The target is a bacterial HigA family addiction module antidote protein, the antitoxin half of a toxin–antitoxin pair.

Target sequence: MKKQFKNTYEPNSISPPGNTLAELLEEIGMSQKDFAKRCELPEKTINEVIEAKFSISPEIALQFQRVLGTPAEFWNSREFRYREYLACKKENEMLQKEKNCKK

The binder is a nanobody, which starts as: QVQLVESGGGLVQAGGSLRLSCAASGFRISFYTMAWYRQAPGKEREWVAAIDPFLGGTRYADSVKGRFTISRDNAKNTVYLQMNSLKPEDTAVYYCNVRRSFRGVPSENYWGQGTQVTVSA

Co-folded model of the target and the binder:
């Protein structure tokens, strides 16, 4: 029988798609500034996507596909799953329920 | 430094199964095409299966379709080849492969040292 310290414990979280973008840019050695230029997007937009402050729209996903070769479907589905996770978390907080959010 | 290490080969009777593993280091496997090839004695190396970057779509040579399954575990940075309904003609050294390519960058191709699979009648 184990007693757990329970404060901000979230065992089943989903990372935002911006984490994957940051990891990919690091792997290929491309700066956010250069990537933004190639995408024809403001650097602020790229920064906010990476920080999960701005959603990846289908149009942005196509721009990422053009520049990186990553399928737009990859970005769209990851963004949808992240948004779905956040909505589930918020609903749980409002209802004071501990429901396992979809991963 | 890119490294690929295959394991899981061995001797198995026809109709049997084996699972090969390819542990990768120096890169993230989800960012590149990962593939299995094989080379039987006296034959040229032939492609067997591949898994695409990101979405992970899979492709197979006709000779193994329906019997072999390529998969990956991104957290372990490892690619697998599940081989079922093995036949003597599947006998070969199996190689893990990555093609590291990106737009505007010369492609690099890396191979593991291989693992022997022997299927007895």
């Amino acid at each position: 029988m184990k007693k757990q310290f329970k404060n901000t414990y979230e065992p089943n979280s989903i990372s935002p798609p911006g984490n994957t973008l940051a990891e990919l840019l690091e792997e290929i050695g491309m700066s956010q500034k250069d990537f933004a230029k190639r995408c024809e997007l403001p650097e602020k937009t790229i920064n906010e996507v990476i920080e999960a402050k701005f959603s990846i729209s289908p149009e942005i996903a196509l721009q990422f596909q053009r520049v990186l070769g990553t399928p737009a479907e990859f970005w769209n589905s990851r963004e949808f799953r992240y948004r779905e996770y956040l909505a589930c978390k918020k609903e749980n907080e409002m209802l004071q329920k501990e429901k396992n959010c979809k991963k | 430094q890119v490294q690929l290490v295959e394991s899981g080969g061995g001797l198995v009777q026809a109709g049997g199964s084996l699972r090969l593993s390819c542990a990768a280091s120096g890169f993230r496997i989800s960012f590149y095409t990962m593939a299995w090839y094989r080379q039987a004695p006296g034959k040229e190396r032939e492609w067997v299966a591949a898994i695409d970057p990101f979405l992970g779509g899979t492709r197979y040579a006709d000779s193994v379709k329906g019997r072999f399954t390529i998969s990956r575990d991104n957290a372990k940075n490892t690619v697998y080849l599940q081989m079922n309904s093995l036949k003597p003609e599947d006998t070969a050294v199996y190689y893990c492969n990555v093609r590291r390519s990106f737009r505007g960058v010369p492609s690099e191709n890396y191979w593991g040292q291989g693992t022997q699979v022997t299927v007895s009648a």

The site on the target is mostly helical. Glu23, Glu26 and Glu27 give it an acidic stretch, while Leu24, Ile28, Leu68, Pro71 and Phe74 supply hydrophobic surface. Residues are numbered sequentially along each chain, so nanobody positions do not follow an antibody numbering scheme.

All the structures and binding effects described here are computed predictions, with no measurements behind them. Each variant is built from, and compared with, the best design so far, called the parent.

## Variant 1: S30F

The S30F variant is predicted to bind the target better. Ser30, in the binder's CDR1 loop, has no lasting contact with the target, whereas Phe30 rests against the target's Phe74. The binder also shifts, and the backbone of its Arg28 gains a hydrogen bond to the target's Glu27. Bringing two aromatic rings together plausibly buries more hydrophobic surface, though the shift may contribute too. S30F is carried forward.

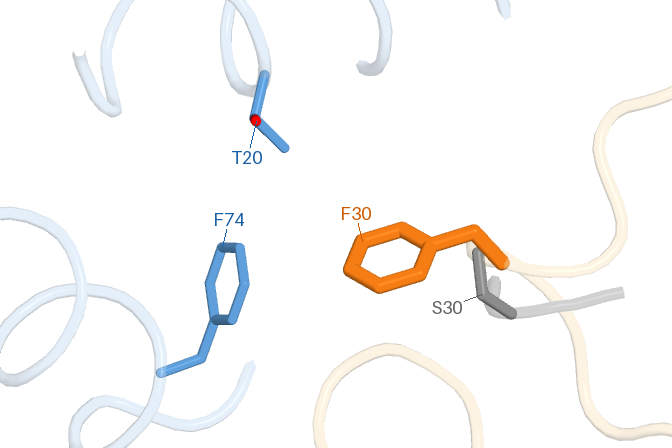
S30F near the target's Thr20 and Phe74, with the old side chain in gray, the new one in orange and target residues in blue. Here and below, any dashes link polar atoms that lie close in one sampled model; the text goes by what most predictions agree on, which may be fewer bonds.

## Variant 2: F31W

For F31W, the modelled outcome is looser binding than the parent's. Phe31 in CDR1 lies across the target's Thr20, Glu23, Leu24 and Glu27, along one face of a helix. Tryptophan touches the same residues, but the backbone hydrogen bond from the binder's Arg28 to Glu27 disappears. The larger ring may nudge the loop out of place without finding any new partner. Phe31 stays.

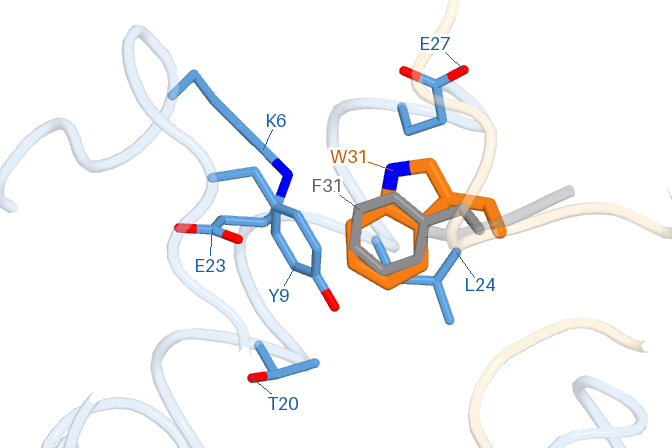
F31W with target residues including Thr20, Glu23, Leu24 and Glu27.

## Variant 3: Y32F and F102L

Think of Y32F with F102L as neutral for predicted binding. In CDR1, removing the Tyr32 hydroxyl costs a hydrogen bond to the target's Glu27, though the ring still lies against that residue and now reaches Ile28. In CDR3, Leu102 meets the target's Leu24 and Ile28 just as Phe102 does. The binder's Arg103 also gains a backbone-to-backbone hydrogen bond with the target's Leu68 and contact with Gly69. Gains and losses may cancel, and neither substitution is kept.

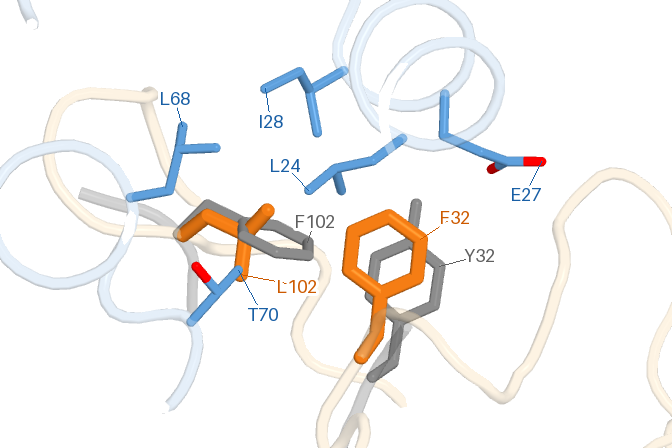
Y32F and F102L among the target's Leu24, Glu27, Ile28, Leu68 and Thr70.

## Variant 4: F27Y and F54Y

The variant combining F27Y and F54Y is expected to bind worse. Binder position 27, in CDR1, only grazes the target's Glu27 with either ring. In CDR2, Tyr54 keeps the phenylalanine's contacts with the target's Thr70, Pro71 and Phe74 but loses Leu24. The binder's Phe102 also leaves Leu24 and picks up Leu68, while its Arg100 gains a salt bridge to Glu27. Uncovering Leu24 could be costly, but this pair cannot tell us which substitution is responsible. Both are dropped.

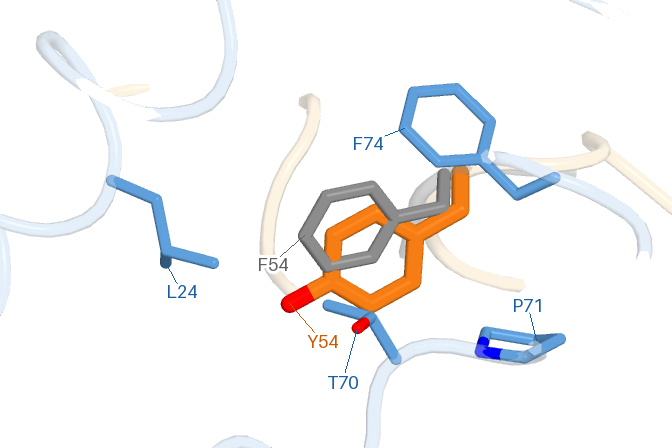
F54Y beside the target's Leu24, Thr70, Pro71 and Phe74.

## Variant 5: F27Y

With F27Y alone, the computed result is a far looser binder than the parent. The ring still just brushes the target's Glu27, yet over in CDR2 the binder's Leu55 loses the target's Pro71 and Glu73. The local contacts do not explain this. Perhaps the added hydroxyl disturbs how CDR1 folds against the nanobody. F27Y could therefore account for the previous loss without any harm from F54Y, and it is discarded.

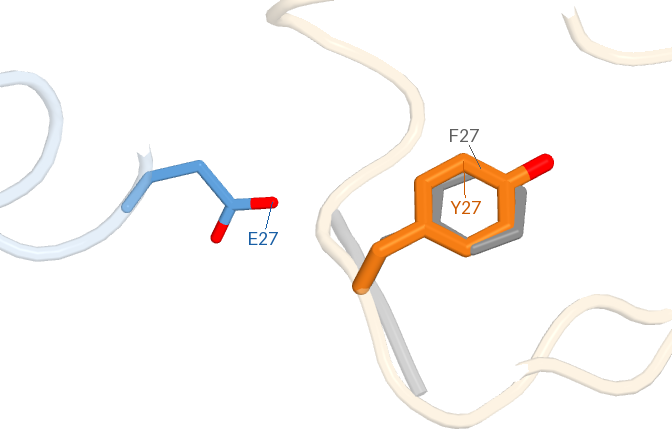
F27Y shown with the target's Glu27.

## Variant 6: L55F

Think of L55F as a predicted downgrade. The binder's Leu55 fits against the target's Pro71, Glu73 and Phe74, while Phe55 gives these up for a glancing touch on Asn7. Both side chains are hydrophobic, so the likely problem is shape: a flat, rigid ring may not settle where a branched leucine does. The parent keeps Leu55.

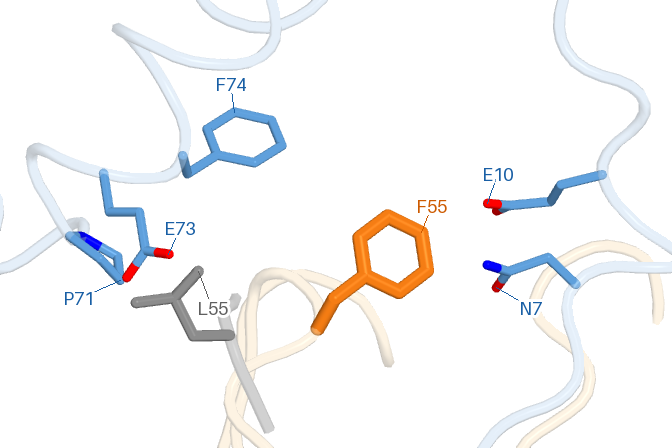
L55F with the target's Asn7, Glu10, Pro71, Glu73 and Phe74.

## Variant 7: G57R

The G57R variant binds about as well as the parent in the prediction. Neither glycine nor arginine makes a stable target contact from this CDR2 position, although elsewhere the binder's Phe102 slips off the target's Leu24. A positive charge seems to offer little, even against a partly acidic site, when it has no partner to pair with. G57R is not kept.

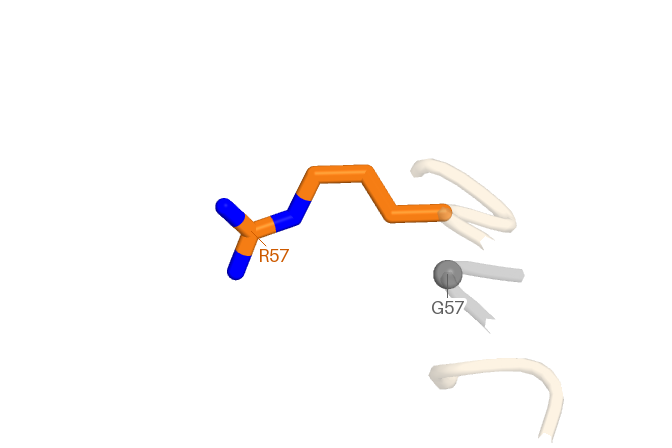
G57R, with no target residue close enough to be drawn.

## Variant 8: R28L and F31L

For R28L with F31L, the prediction is much looser binding. In the parent, Arg28 touches the target's Phe5, forms a salt bridge with Glu23 and hydrogen bonds to Glu27 through its backbone. Phe31 covers the target helix from Thr20 to Glu27. The variant cannot be placed reliably on the target, so its contacts are unknown. Losing the charge, the broad ring or both could explain the result, and the pair is dropped.

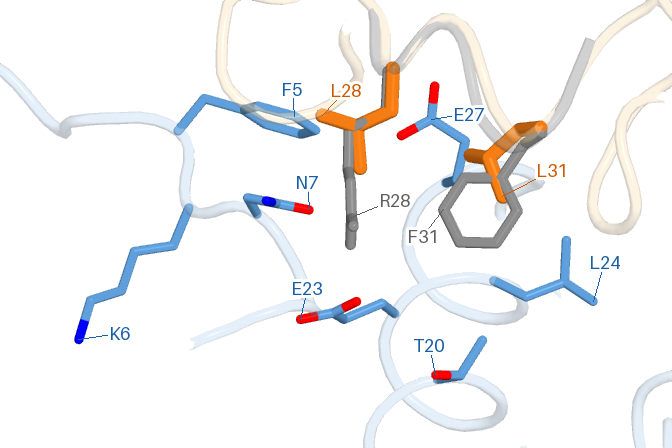
R28L and F31L laid onto the parent's pose, near target residues including Phe5, Glu23, Leu24 and Glu27.

## Variant 9: F102Y

Think of F102Y as an upgrade to modelled binding. Tyr102 in CDR3 preserves the phenylalanine's contacts with the target's Leu24 and Ile28 and adds Leu68, so it spans hydrophobic residues from separate helices. No hydrogen bond to the target appears for the new hydroxyl, which suggests that the benefit comes from fuller packing. This variant becomes the parent.

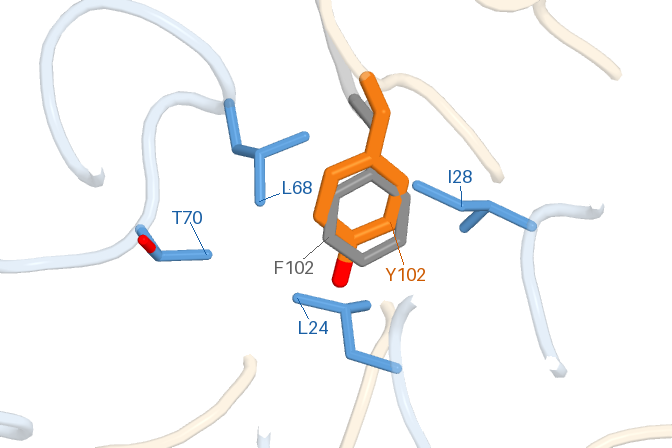
F102Y among the target's Leu24, Ile28, Leu68 and Thr70.

## Variant 10: I29S and R103P

The variant with I29S and R103P is predicted to bind better. Binder position 29, in CDR1, has no persistent target contact before or after. In CDR3, Arg103 hydrogen bonds to the backbone of the target's Arg66 and lies against Val67 and Leu68, whereas Pro103 retains only Leu68. The binder also loses packing between its Arg28 and the target's Glu23, and between its Phe54 and the target's Leu24.

These losses do not explain an improvement. Proline might stiffen CDR3 in a useful shape, or serine might let CDR1 sit more comfortably, but neither is tested alone. Both are carried forward.

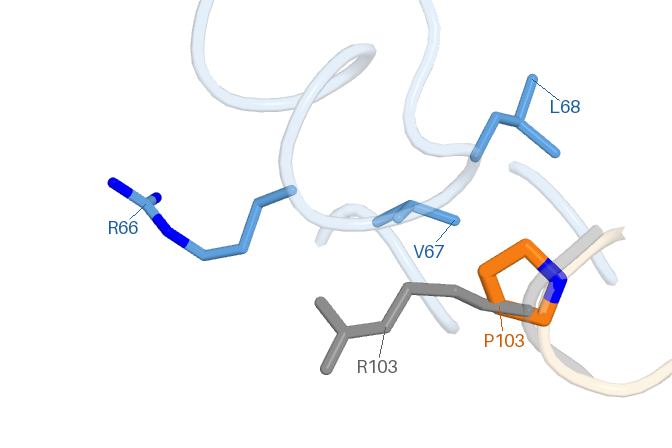
R103P beside the target's Arg66, Val67 and Leu68.

## Variant 11: Y32R and P103F

Y32R with P103F gives a binder expected to be far looser than the parent. The parent's Tyr32 both leans on the target's Glu27 and hydrogen bonds to it, and its Pro103 touches the target's Leu68. No dependable binding arrangement emerges for the variant. Arginine could in principle pair with glutamate, but it may be a poor replacement for the ring, and phenylalanine removes proline's restraint on the backbone. Either might be at fault, and neither is kept.

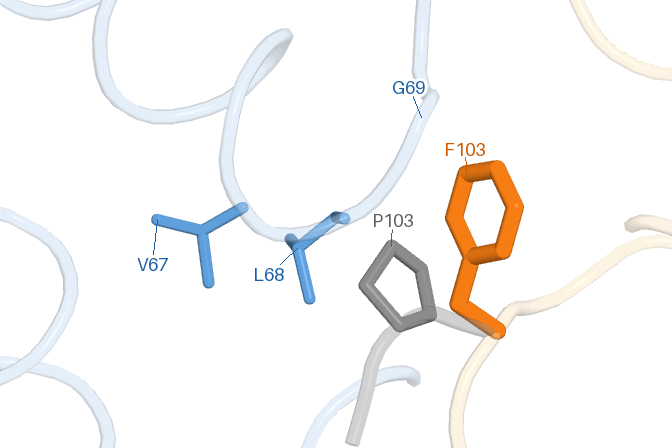
P103F with the target's Val67, Leu68 and Gly69.

## Variant 12: F27Y and Y32F

Think of F27Y with Y32F as a large predicted downgrade. Binder position 27 remains at the fringe of the target's Glu27, and position 32 goes from hydrogen bonding and packing with that glutamate to hardly touching it. The binder's Arg28 loses its hydrogen bond to the target's Glu23 backbone and its salt bridge to Glu26. New packing from Arg28 to Glu23 and a salt bridge from the binder's Arg100 to Glu27 apparently cannot compensate. Since F27Y is very damaging alone, Y32F need not be the cause. The parent stands.

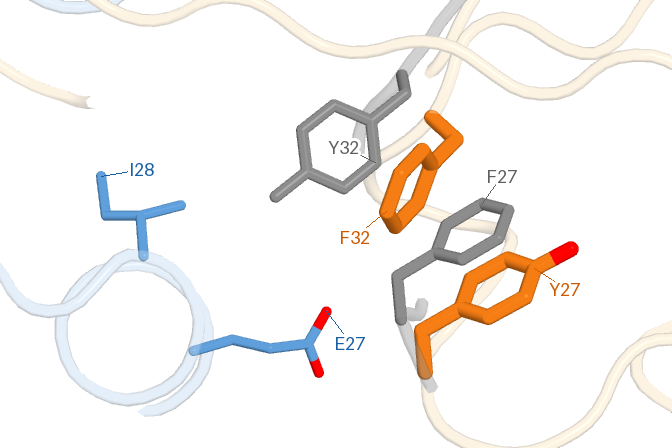
F27Y and Y32F near the target's Glu27 and Ile28.

## Variant 13: F54M

The F54M variant is computed to bind worse. The binder's Phe54 sits against the target's Thr70, Pro71 and Phe74. Methionine keeps Thr70 and Phe74 but trades Pro71 for Trp75, and the neighboring binder residue, Leu55, loses Pro71 and Glu73. Aromatic rings stack well on proline, so a flexible chain may hold CDR2 less securely on this patch. Phe54 stays.

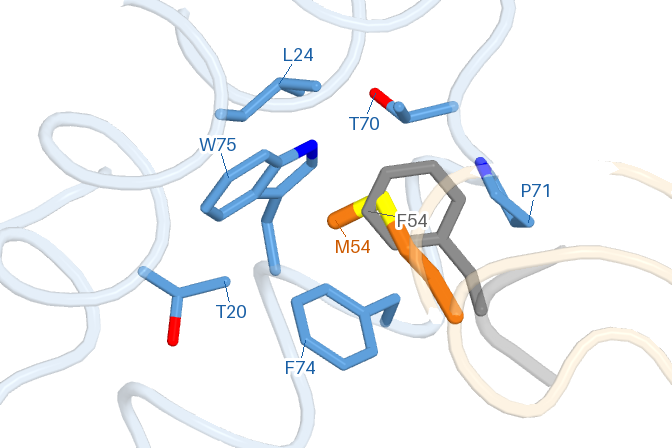
F54M with target residues including Thr70, Pro71, Phe74 and Trp75.

## Variant 14: F31E and P103V

For F31E with P103V, the modelled outcome is far weaker binding. The substitutions replace the ring covering the target's Thr20, Glu23, Leu24 and Glu27, along with the proline next to its Leu68, and the variant's position on the target is uncertain. A glutamate placed beside Glu23 and Glu27 would probably be repelled, although its effect cannot be separated from that of P103V. Both are discarded.

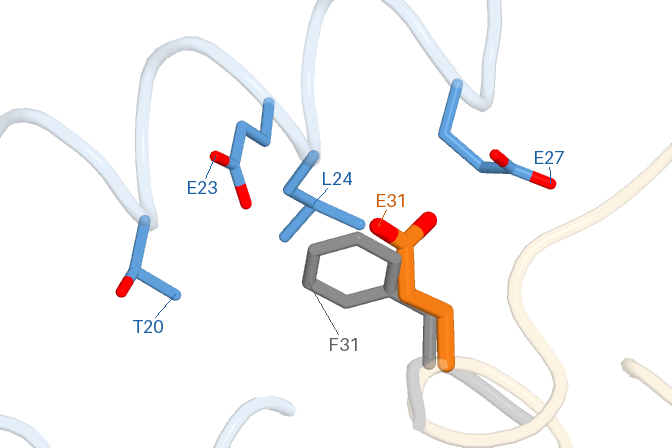
F31E laid onto the parent's pose, beside the target's Thr20, Glu23, Leu24 and Glu27.

## Variant 15: L55V

Think of L55V as a major downgrade to expected binding. The shorter valine still meets the target's Pro71 and Phe74 but no longer reaches Glu73, and the binder shifts. Its Arg28 swaps a salt bridge with the target's Glu26 for one with Glu23 and stops packing against Glu27. Its Val105 leaves the target's Ile28, while its Pro103 backbone gains a hydrogen bond to the target's Arg38. Together with L55F, this suggests that leucine's particular length and shape help seat the whole binder. Leu55 is retained.

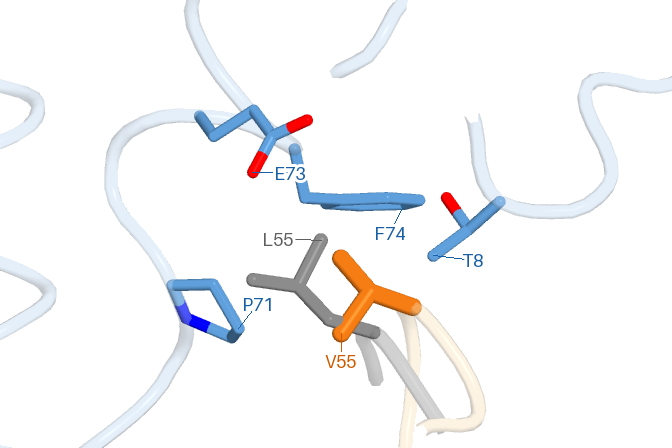
L55V near the target's Thr8, Pro71, Glu73 and Phe74.

## Variant 16: V105I

The V105I variant is predicted to bind about as well as the parent. Val105 in CDR3 rests on the target's Ile28, whereas isoleucine only skims Ile28 and Met30. Meanwhile, the binder's Arg28 gains contact with the target's Glu23. The extra carbon seems to be tolerated without improving the fit, so the parent is unchanged.

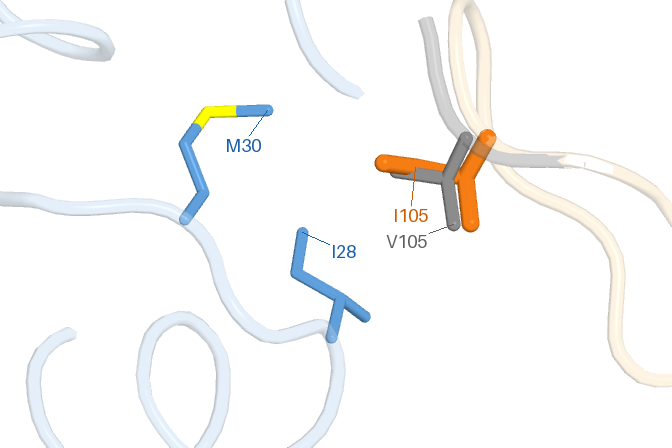
V105I beside the target's Ile28 and Met30.

## Variant 17: F31S

With F31S, the computed outcome is a much looser binder. Serine is small and polar, with little to replace the ring's packing on the target's Thr20, Glu23, Leu24 and Glu27, and no convincing bound arrangement is found. This substitution isolates binder position 31, suggesting that the loss of Phe31 could be enough to explain the pairs containing F31L and F31E as well. F31S is dropped.

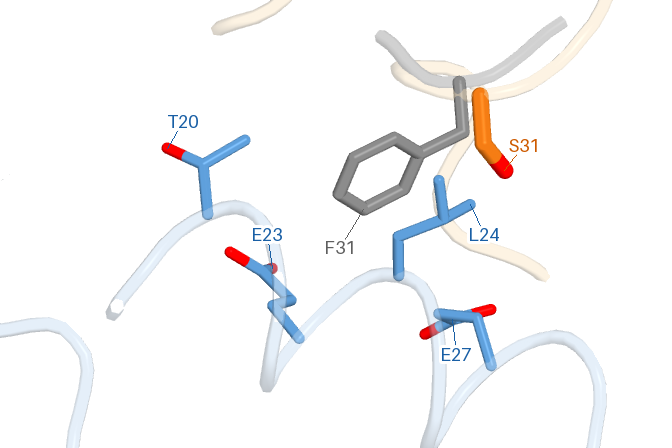
F31S with the target's Thr20, Glu23, Leu24 and Glu27.

## Variant 18: V105L

Think of V105L as a steep downgrade in predicted affinity. The parent's Val105 contacts the target's Ile28, but the leucine variant has no trustworthy placement, so there are no new contacts to explain the loss. Size alone is an unlikely cause, because isoleucine is equally large and is tolerated. Valine and isoleucine both branch at the beta carbon, next to the backbone, which may help CDR3 hold its shape. Val105 stays.

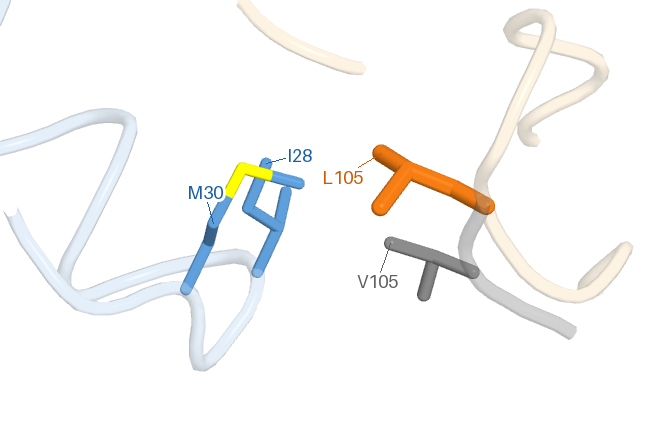
V105L laid onto the parent's pose, near the target's Ile28 and Met30.

## Variant 19: R28M and Y32T

The variant carrying R28M and Y32T is expected to bind far worse. In the parent, Arg28 forms salt bridges with the target's Glu26 and Glu27 and a hydrogen bond to the Glu23 backbone. It also packs against Glu27 and bonds to it through its own backbone, while the binder's Tyr32 adds further packing and another hydrogen bond there. The variant cannot be positioned with confidence. Methionine lacks the charge and threonine lacks the reach, so both may loosen the hold on the acidic stretch, in unknown shares. Neither is kept.

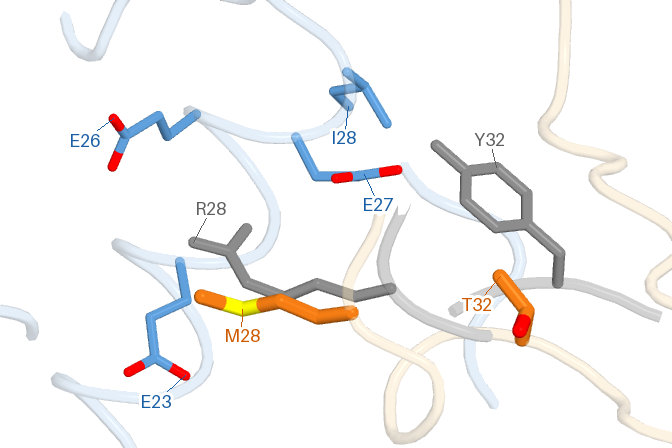
R28M and Y32T with the target's Glu23, Glu26, Glu27 and Ile28.

## The final design

The best design overall is variant 10, which carries I29S, S30F, F102Y and R103P. It is predicted to bind far better than the starting nanobody, and its interface is modelled with confidence.

Final sequence: QVQLVESGGGLVQAGGSLRLSCAASGFRSFFYTMAWYRQAPGKEREWVAAIDPFLGGTRYADSVKGRFTISRDNAKNTVYLQMNSLKPEDTAVYYCNVRRSYPGVPSENYWGQGTQVTVSA

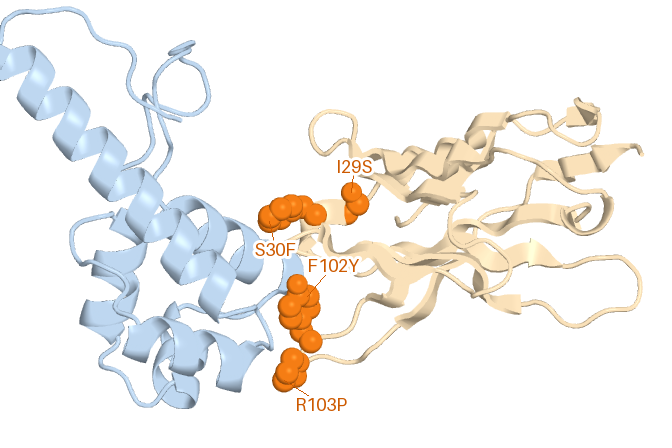
The whole final complex, with the target in pale blue, the binder in pale orange and the side chains that differ from the start as orange spheres.

## What this target wants from a binder

Along the target's acidic helix, the predictions favor a CDR1 that combines charge with aromatic packing. The clearest preference is for phenylalanine at binder position 31, where tryptophan does worse and serine far worse. The binder's Arg28 supplies positive charge for the target's Glu26 and Glu27, and its Tyr32 offers a ring and a hydroxyl to Glu27. Both are only ever changed in pairs, so their individual value is less certain, and the hydroxyl may be dispensable.

Around the target's Pro71 and Phe74, the predictions favor well-fitted hydrophobic side chains on the binder: phenylalanine at 30 and 54, and leucine at 55. Over the target's Leu24, Ile28 and Leu68, they favor tyrosine at binder position 102 and a beta-branched residue at 105. Pro103 is favored in combination with Ser29.

The predictions argue against tyrosine at binder position 27, a small or acidic residue at 31, methionine at 54, phenylalanine or valine at 55, and leucine at 105, and they show no gain from a charge at 57 that finds no partner. Several of these substitutions look conservative on paper, so at this site the shape of a side chain deserves as much attention as its chemical class.